Antibody mutations against an Adineta steineri ETS domain-containing protein

The target was this sequence from an ETS domain-containing protein of Adineta steineri: MDAKTHRLRPPHLFEFLLRVVQHPVYALYASYSNESEGIFQVHKPKEIADLWEKIKNRQANQPMTYENFARAIRWYYPRGIMLKTNLRHTFKFSLKILNAYIIDENDNRLIFCSKEQQ

The starting antibody Fv, numbered sequentially along each chain, was: VH: EVQLQQSGAELVRPGALVKLSCKASGFTSTDHWMHWVKQRPEQGLEWIGRIFPYNDITIYDPKFQGKASITADTSSNTAYLQLSSLTSEDTAVYYCARTGSSLLSLGLLYWGQGTSVTVSS VL: DIQMTQSPASLSVSVGETVTITCRASENVIIRLAWYQQKQGKSPQLLVYAADDLADGVPSRFSGSGSGTQYSLKINSLQSEDFGNYYCQHMFTSYASTFGGGTKLEIK

A model of the two together, with the target as the first chain:
């Protein structure tokens, strides 16, 4: 379903996660467990990793494991894009990212909403 | 141009069932949420629920679970609201509304004209 | 579920005045908040989405603001066509949506 975002440019992993968690087509893969805090749960670890690999890697010569997928998410922690939850298959967007991005698929793009944090 | 055309007014008795329709035109996609909203006379807006017609995912306000049933027919671009076990509390205008995108963050841009339901003994 | 508390319930003001309507959410709604105008006998119309983005065709005298749990709609230099009812609504994807209780804006 997210072929439109892929056409404009490959999404960053956090943009992919925002789309998967929020778009109803992907509800079986992942969904918010606490949307107001940005906390979501991955329901299908292998399948979400496979979906990301298909979008990211035009030359996929090795399948992405869930462990590699989850490790890529953890690189966001020092950058403040995502936050550690200490819960299995559970991740958290920073409030900064949630306030800055609203995903719109109406015309094949992500909407960046540069909102001031305070 | 997107238009939402709702079915005509209903006069029904208590305990009956009514099914309202909302036909969408002016677009070619079923991957947008369709919402139903209730407004009793001289009252505010109450959100009933929404459906994503592509895969029939539905979400209801808890106060309408058991009262309302939302369905969609993608072949006719029509969403339906069924209200059961009608009482005087169900007398209202019912709106269908749609977002401008598949995500909710852009608000309910398109609204139907409303369907009046009157429950009278 | 998220409760939306809208205030004031009614306002009586004159043309040309500036009005502010507020909406408080019981939880952080992360700017996923819309404002609607409804004139008597008409369907609601979207004014603002994403807290502060004006819908197409909405006059610039309308503005939205806020974050977290506190949001406002401001109408500068009120016009005669601005009288009616106003509602906020949160726009989460995983929760049931909720409207505020409404604000009736009347001519003084």
């Amino acid at each position: 379903m997210d072929a439109k975002t892929h056409r404009l440019r490959p999404p960053h992993l956090f943009e992919f996660l925002l789309r998967v968690v929020q778009h109803p087509v992907y509800a079986l893969y992942a969904s918010y467990s606490n949307e107001s805090e940005g906390i979501f749960q991955v329901h299908k670890p292998k399948e979400i990793a496979d979906l990301w690999e298909k979008i990211k890697n035009r030359q996929a010569n090795q399948p992405m494991t869930y462990e590699n997928f989850a490790r890529a998410i953890r690189w966001y922690y020092p950058r403040g894009i995502m936050l550690k939850t200490n819960l299995r298959h559970t991740f958290k967007f920073s409030l900064k990212i949630l306030n800055a991005y609203i995903i719109d698929e109406n015309d094949n793009r992500l909407i960046f909403c540069s909102k001031e944090q305070q | 141009e997107v238009q939402l055309q709702q079915s005509g007014a209903e006069l029904v008795r208590p305990g009956a069932l009514v099914k309202l329709s909302c036909k969408a035109s002016g677009f070619t996609s079923t991957d947008h949420w369709m919402h139903w909203v209730k407004q009793r006379p001289e009252q505010g807006l109450e959100w009933i629920g929404r459906i994503f017609p592509y895969n029939d995912i539905t979400i209801y306000d808890p106060k309408f679970q058991g009262k309302a049933s939302i369905t969609a027919d993608t072949s006719s671009n029509t969403a339906y609201l069924q209200l059961s076990s009608l009482t005087s509390e169900d007398t209202a205008v019912y709106y269908c509304a749609r977002t401008g995108s598949s995500l909710l963050s852009l608000g309910l841009l398109y609204w139907g004209q409303g369907t009046s339901v009157t429950v009278s003994s | 579920d998220i409760q939306m508390t809208q205030s004031p319930a009614s306002l009586s003001v004159s043309v040309g005045e500036t009005v502010t309507i507020t909406c408080r959410a019981s939880e952080n709604v992360i700017i996923r908040l819309a404002w609607y105008q409804q004139k008597q006998g008409k369907s609601p119309q979207l004014l603002v989405y994403a807290a502060d983005d004006l819908a197409d065709g909405v006059p610039s005298r309308f503005s939205g603001s806020g974050s977290g749990t506190q949001y406002s709609l401001k109408i500068n230099s009120l016009q005669s066509e601005d009288f009616g009812n106003y509602y906020c609504q949160h726009m989460f994807t995983s929760y049931a949506s909720t409207f505020g209780g409404g604000t009736k804006l009347e001519i003084k």

All structures and binding effects described here were predicted by computation, and none were measured.

Round 1 tried light N28A, in CDR-L1, where Asn28 only grazed target Ser36 and Leu95. Predicted binding was weaker, so the starting design remained the current lead. The variant could not be placed reliably on the target. Such faint contacts hardly explain the loss, though the asparagine may have helped shape its loop.

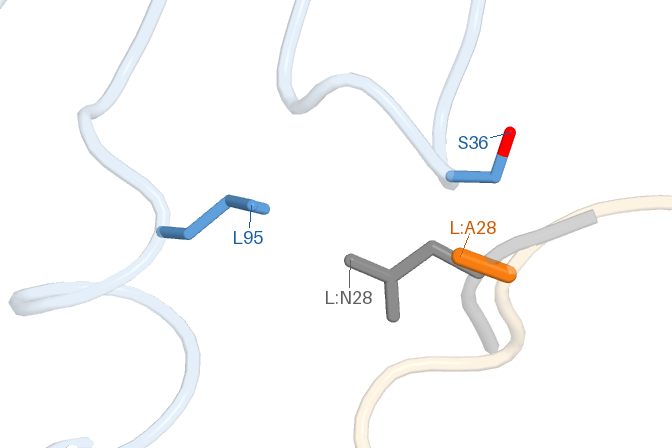
Light N28A beside target Ser36 and Leu95, with the old side chain in gray, the new one in orange and target residues in blue. In every panel, a dashed line is a polar contact in that particular model; the discussion ignores those that don't recur across predictions.

Round 2 made light F92R + T93Q, in CDR-L3. Phe92 rested against target Glu35 and Ser36, and Thr93 hydrogen-bonded to Glu35 through both backbone and side chain. The pair gave much weaker predicted binding, with no dependable pose. Arginine might look like a natural partner for glutamate, but two long, flexible side chains probably disrupted a closely fitted site.

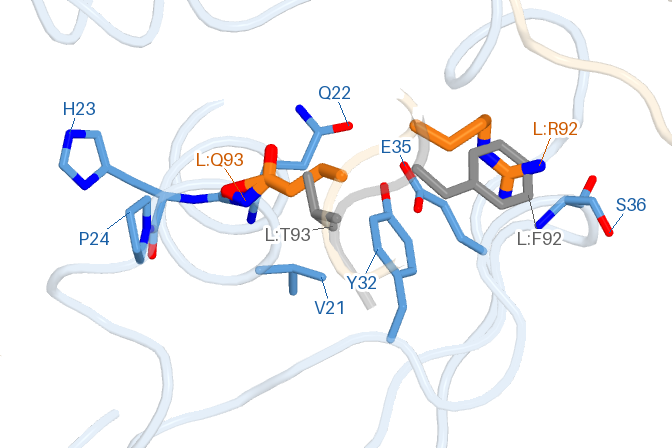
Light F92R + T93Q, with target residues including Gln22, Glu35 and Ser36.

Round 3 tested light S94R. Ser94 also held target Glu35 through backbone and side-chain hydrogen bonds. Predicted binding became far weaker, and no clear binding position emerged. Since this mutation came alone, it suggests that a small hydroxyl at the right distance suited the carboxylate better than a bulky positive group.

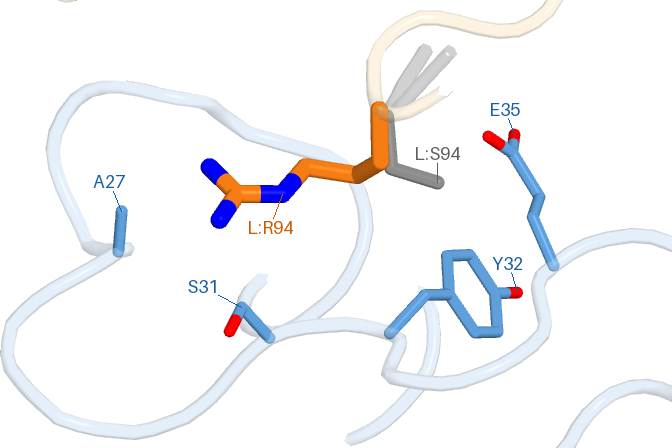
Light S94R near target Ala27, Ser31, Tyr32 and Glu35.

Round 4 combined light F92R + Y95F. Both original rings lay against target Glu35, and Tyr95 also hydrogen-bonded to its backbone. The result was much weaker predicted binding and an uncertain pose. Suspicion fell on F92R, shared with round 2, but losing the tyrosine hydroxyl could also have contributed.

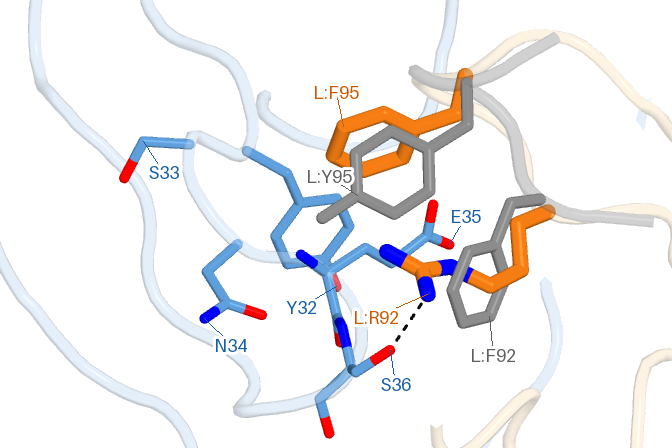
Light F92R + Y95F beside the target stretch from Tyr32 to Ser36.

Round 5 introduced heavy N55D + G100V + S101D with light Y95Q. Heavy Asn55 brushed target Pro24 and Val25, heavy Gly100 brushed Asn106, and heavy Ser101 brushed Asp104 and Asn106. Light Tyr95 engaged target Glu35. Predicted binding was far weaker, leaving no trustworthy new contacts. Valine may have restricted a CDR-H3 conformation that glycine allowed, but the four effects could not be separated.

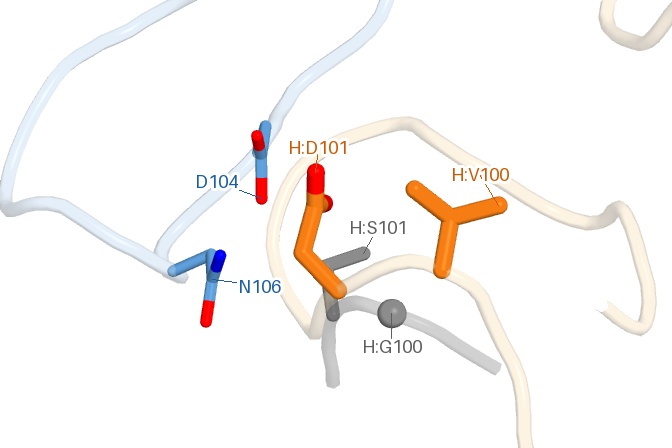
Heavy G100V + S101D near target Asp104 and Asn106, with the variant overlaid on the earlier design's pose.

Round 6 paired heavy H32Y + S101D. His32, in CDR-H1, had no consistent target contact, while Ser101 sat at the edge of target Asp104 and Asn106. Predicted binding was stronger, and this became the current lead.

The antibody shifted on the target. Heavy Tyr32 now leaned on target Asn106, which also gained hydrogen bonds from heavy Thr99 and the backbone of heavy Trp33. The Trp33 side chain bonded to the backbone of target Glu105. In exchange, heavy Ser102 let go of target His23, and heavy Leu103 left target Ile103. The new network around Asn106 plausibly outweighed those losses and the likely repulsion between heavy Asp101 and target Asp104, although neither mutation was tested alone.

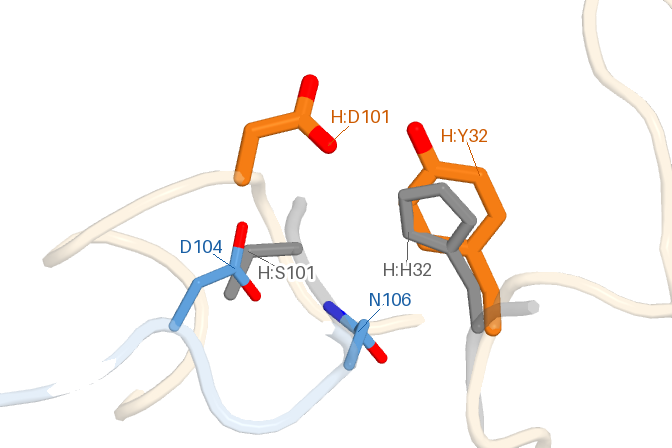
Heavy H32Y + S101D near target Asp104 and Asn106, with the old binder overlaid on the new pose.

Round 7 made heavy F52V + I57L, in CDR-H2. In the current lead, Phe52 contacted target His23 and Ile57 contacted target Pro24. Much weaker predicted binding followed, without a reliable pose. Valine probably lacked the reach and flat surface of the ring, and leucine's different branching may have fitted the proline less well.

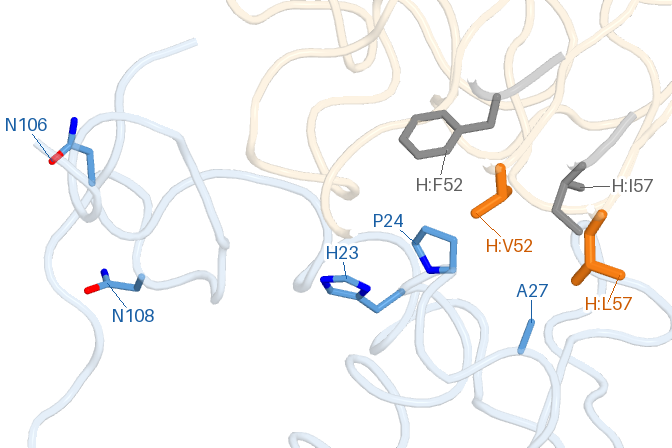
Heavy F52V + I57L, with target residues including His23, Pro24 and Asn106.

Round 8 tried light D53N, in CDR-L2. Asp53 had formed a salt bridge with target Lys115 at the start but had no lasting contact in the current lead. Predicted binding came out stronger, and the mutation was carried forward. Asn53 made no lasting contact either, though heavy Phe52 gained packing against target Asn106. The local contacts do not explain the gain; removing a negative charge may have helped near an acidic target surface.

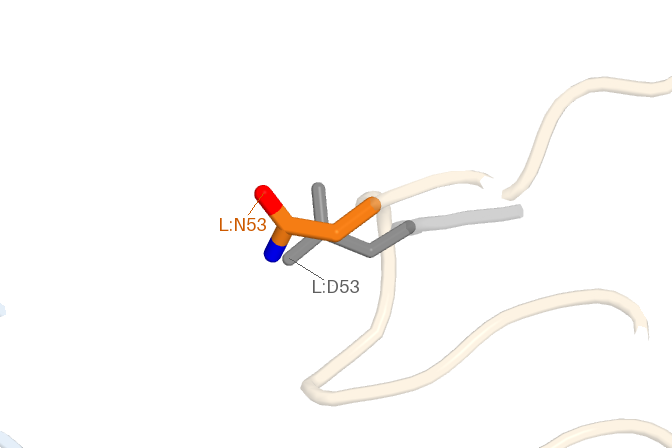
Light D53N, with no target residue close enough to draw.

Round 9 tested light I31D + F92S. Ile31 now lay against target Ile102, and Phe92 against target Glu35. Binding was predicted to be far weaker, and the complex was poorly defined. Putting a charge beside a hydrophobic residue and replacing a ring with a small polar group could each have cost packing.

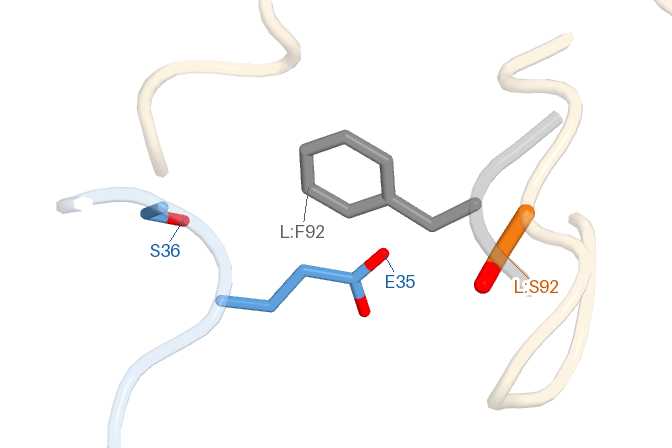
Light F92S near target Glu35 and Ser36, with the variant overlaid on the earlier design's pose.

Round 10 combined heavy W33S + light S94N. Heavy Trp33 spanned target Pro24 and Asn106 and hydrogen-bonded to Glu105 and Asn106, while light Ser94 bonded to target Glu35. Predicted binding was much weaker, with no credible placement. Serine could hardly replace an indole bridging two target loops, and asparagine may have altered the geometry at Glu35. Either could account for the loss.

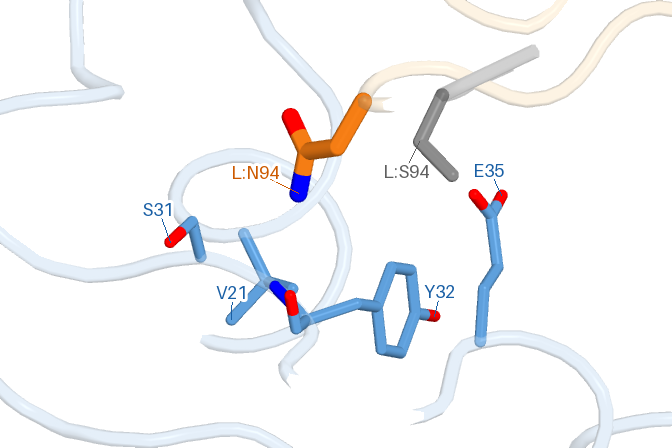
Light S94N near target Val21, Ser31, Tyr32 and Glu35.

Round 11 made heavy F52L + L106F with light N28Y + A50P. Heavy Phe52 touched target His23, Asn106 and Asn108, and heavy Leu106 touched target Ile102 and Glu105. The backbone of light Asn28 now bonded to target Ser36, while light Ala50 had no regular partner. This set gave far weaker predicted binding and no settled pose. The missing ring at heavy 52, added bulk elsewhere and proline's backbone restriction were all possible causes.

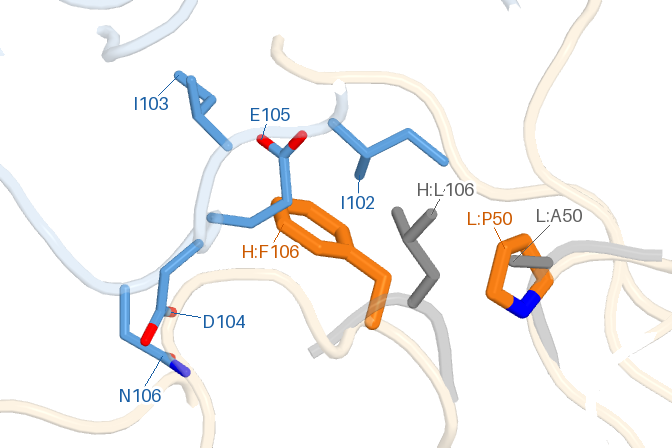
Heavy L106F + light A50P, with target Ile102 through Asn106 and the variant overlaid on the earlier design's pose.

Round 12 tried light I30F + Y95G. Ile30 nestled among target Ser36, Leu95, Leu98 and Asn99, whereas light Tyr95 by now only skimmed target Glu35 and Ser36. Predicted binding turned out much weaker, and new contacts could not be assigned. Phenylalanine may have been too large for the isoleucine's niche, or glycine may have loosened CDR-L3.

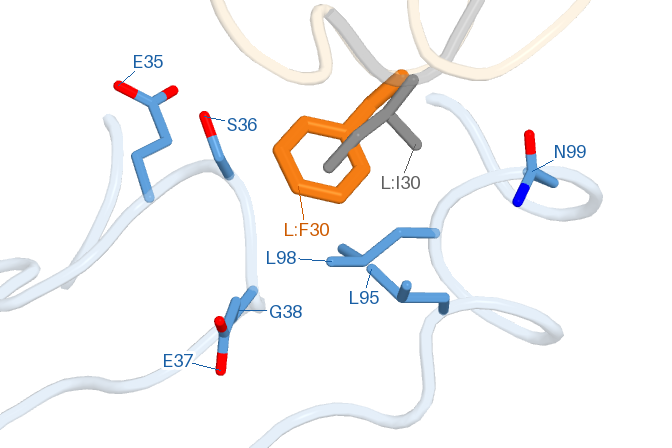
Light I30F among target residues including Ser36, Leu95, Leu98 and Asn99, with the variant overlaid on the earlier design's pose.

Round 13 introduced heavy D31F + I57Q + S105A + L106F. Asp31 grazed target Asn106, and Ile57 rested on target Pro24. Ser105 fitted against target Asp104 and Glu105, bonding to the latter's backbone, and Leu106 covered target Ile102 and Glu105. Predicted binding was far weaker.

The pose moved, bringing heavy Phe31, Phe52 and Tyr54 onto target Val25. However, heavy Gln57 and Ala105 made only glancing contacts, heavy Phe106 made no stable one, and heavy Trp33 lost its hydrogen bonds to the target's Glu105 backbone and Asn106. Extra aromatic packing at Val25 apparently could not make up for a looser hold on target Ile102 through Asn106.

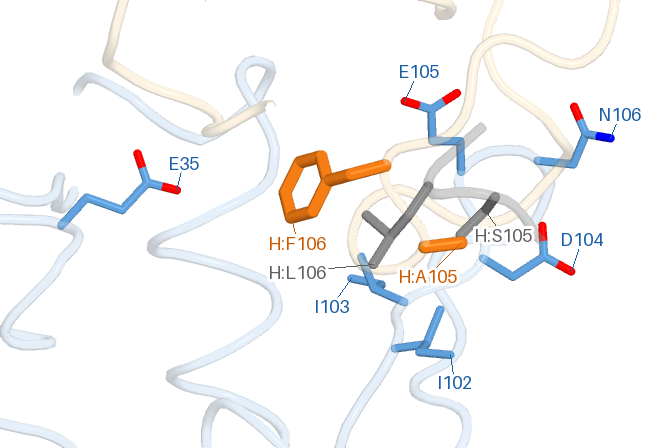
Heavy S105A + L106F, with target Glu35 and Ile102 through Asn106.

Round 14 combined heavy D31S + F52Y + D101S with light Y95T. Heavy Asp31 grazed target Asn106, heavy Phe52 contacted target His23, Asn106 and Asn108, and heavy Asp101 sat near the like charge of target Asp104. Light Tyr95 skimmed target Glu35 and Ser36. Predicted binding was stronger, making this the current lead.

Heavy Tyr52 lay against target His23 and Pro24 and hydrogen-bonded to the backbone of Glu105. Heavy Trp33 gave up that backbone bond and its packing on target Asn106, but kept its hydrogen bond to Asn106. Heavy Tyr54 regained target Val25, and heavy Asn55 bonded to the backbone of target Pro24. The new serines and threonine made only marginal contacts. The added tyrosine hydroxyl and relief of charge repulsion were plausible contributors, though no mutation was isolated.

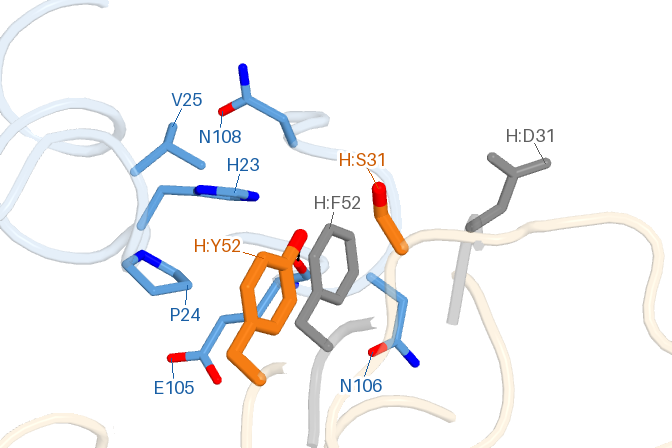
Heavy D31S + F52Y, with target residues including His23, Pro24, Glu105 and Asn106.

The round 14 design was the best overall, with a confidently modelled interface and much stronger predicted binding than the start. It carried heavy D31S + H32Y + F52Y and light D53N + Y95T, with heavy 101 back to serine.

Its sequence was: VH: EVQLQQSGAELVRPGALVKLSCKASGFTSTSYWMHWVKQRPEQGLEWIGRIYPYNDITIYDPKFQGKASITADTSSNTAYLQLSSLTSEDTAVYYCARTGSSLLSLGLLYWGQGTSVTVSS VL: DIQMTQSPASLSVSVGETVTITCRASENVIIRLAWYQQKQGKSPQLLVYAADNLADGVPSRFSGSGSGTQYSLKINSLQSEDFGNYYCQHMFTSTASTFGGGTKLEIK

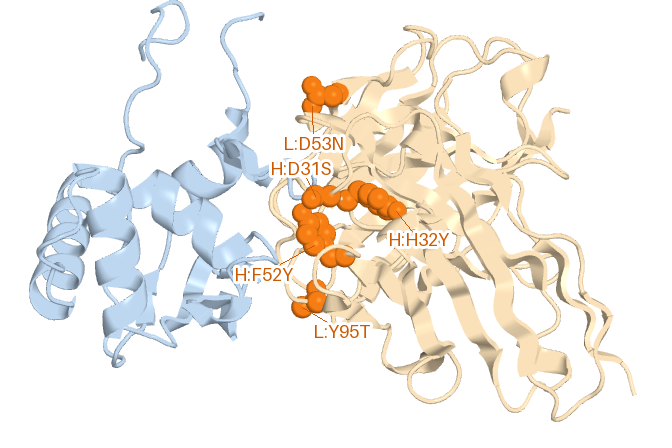
The whole final complex, with the target in pale blue, the binder in pale orange and side chains that differ from the start as orange spheres.

Taken together, the predictions favored a light chain that met target Glu35 and Ser36 with an aromatic ring at 92 and small hydroxyl residues at 93 and 94, the direct evidence being for Ser94. They also favored keeping light Asn28. In the best model, light Ile30 supplied a compact hydrophobic group against target Leu95 and Leu98, and light Arg32, never varied, bonded to nearby target backbone. Light 95 did not need a ring in that design.

On the heavy chain, the predictions favored Trp33 and Tyr52, aromatics able to hydrogen-bond, bridging target Pro24 and the Glu105 loop. Aliphatic heavy Ile57 covered target Pro24, and heavy Leu103 and Leu106 covered target Ile102, while small CDR-H3 residues met target Asp104 and Asn106.

The changes to avoid, judging mostly from combined mutations, were arginine at light 92 or 94, loss of the rings at heavy 33, heavy 52 or light 92, and phenylalanine at light 30 or heavy 106. Against this acidic site, the predictions favored neutral hydrogen-bonding groups and fewer negative charges around the edge of the interface.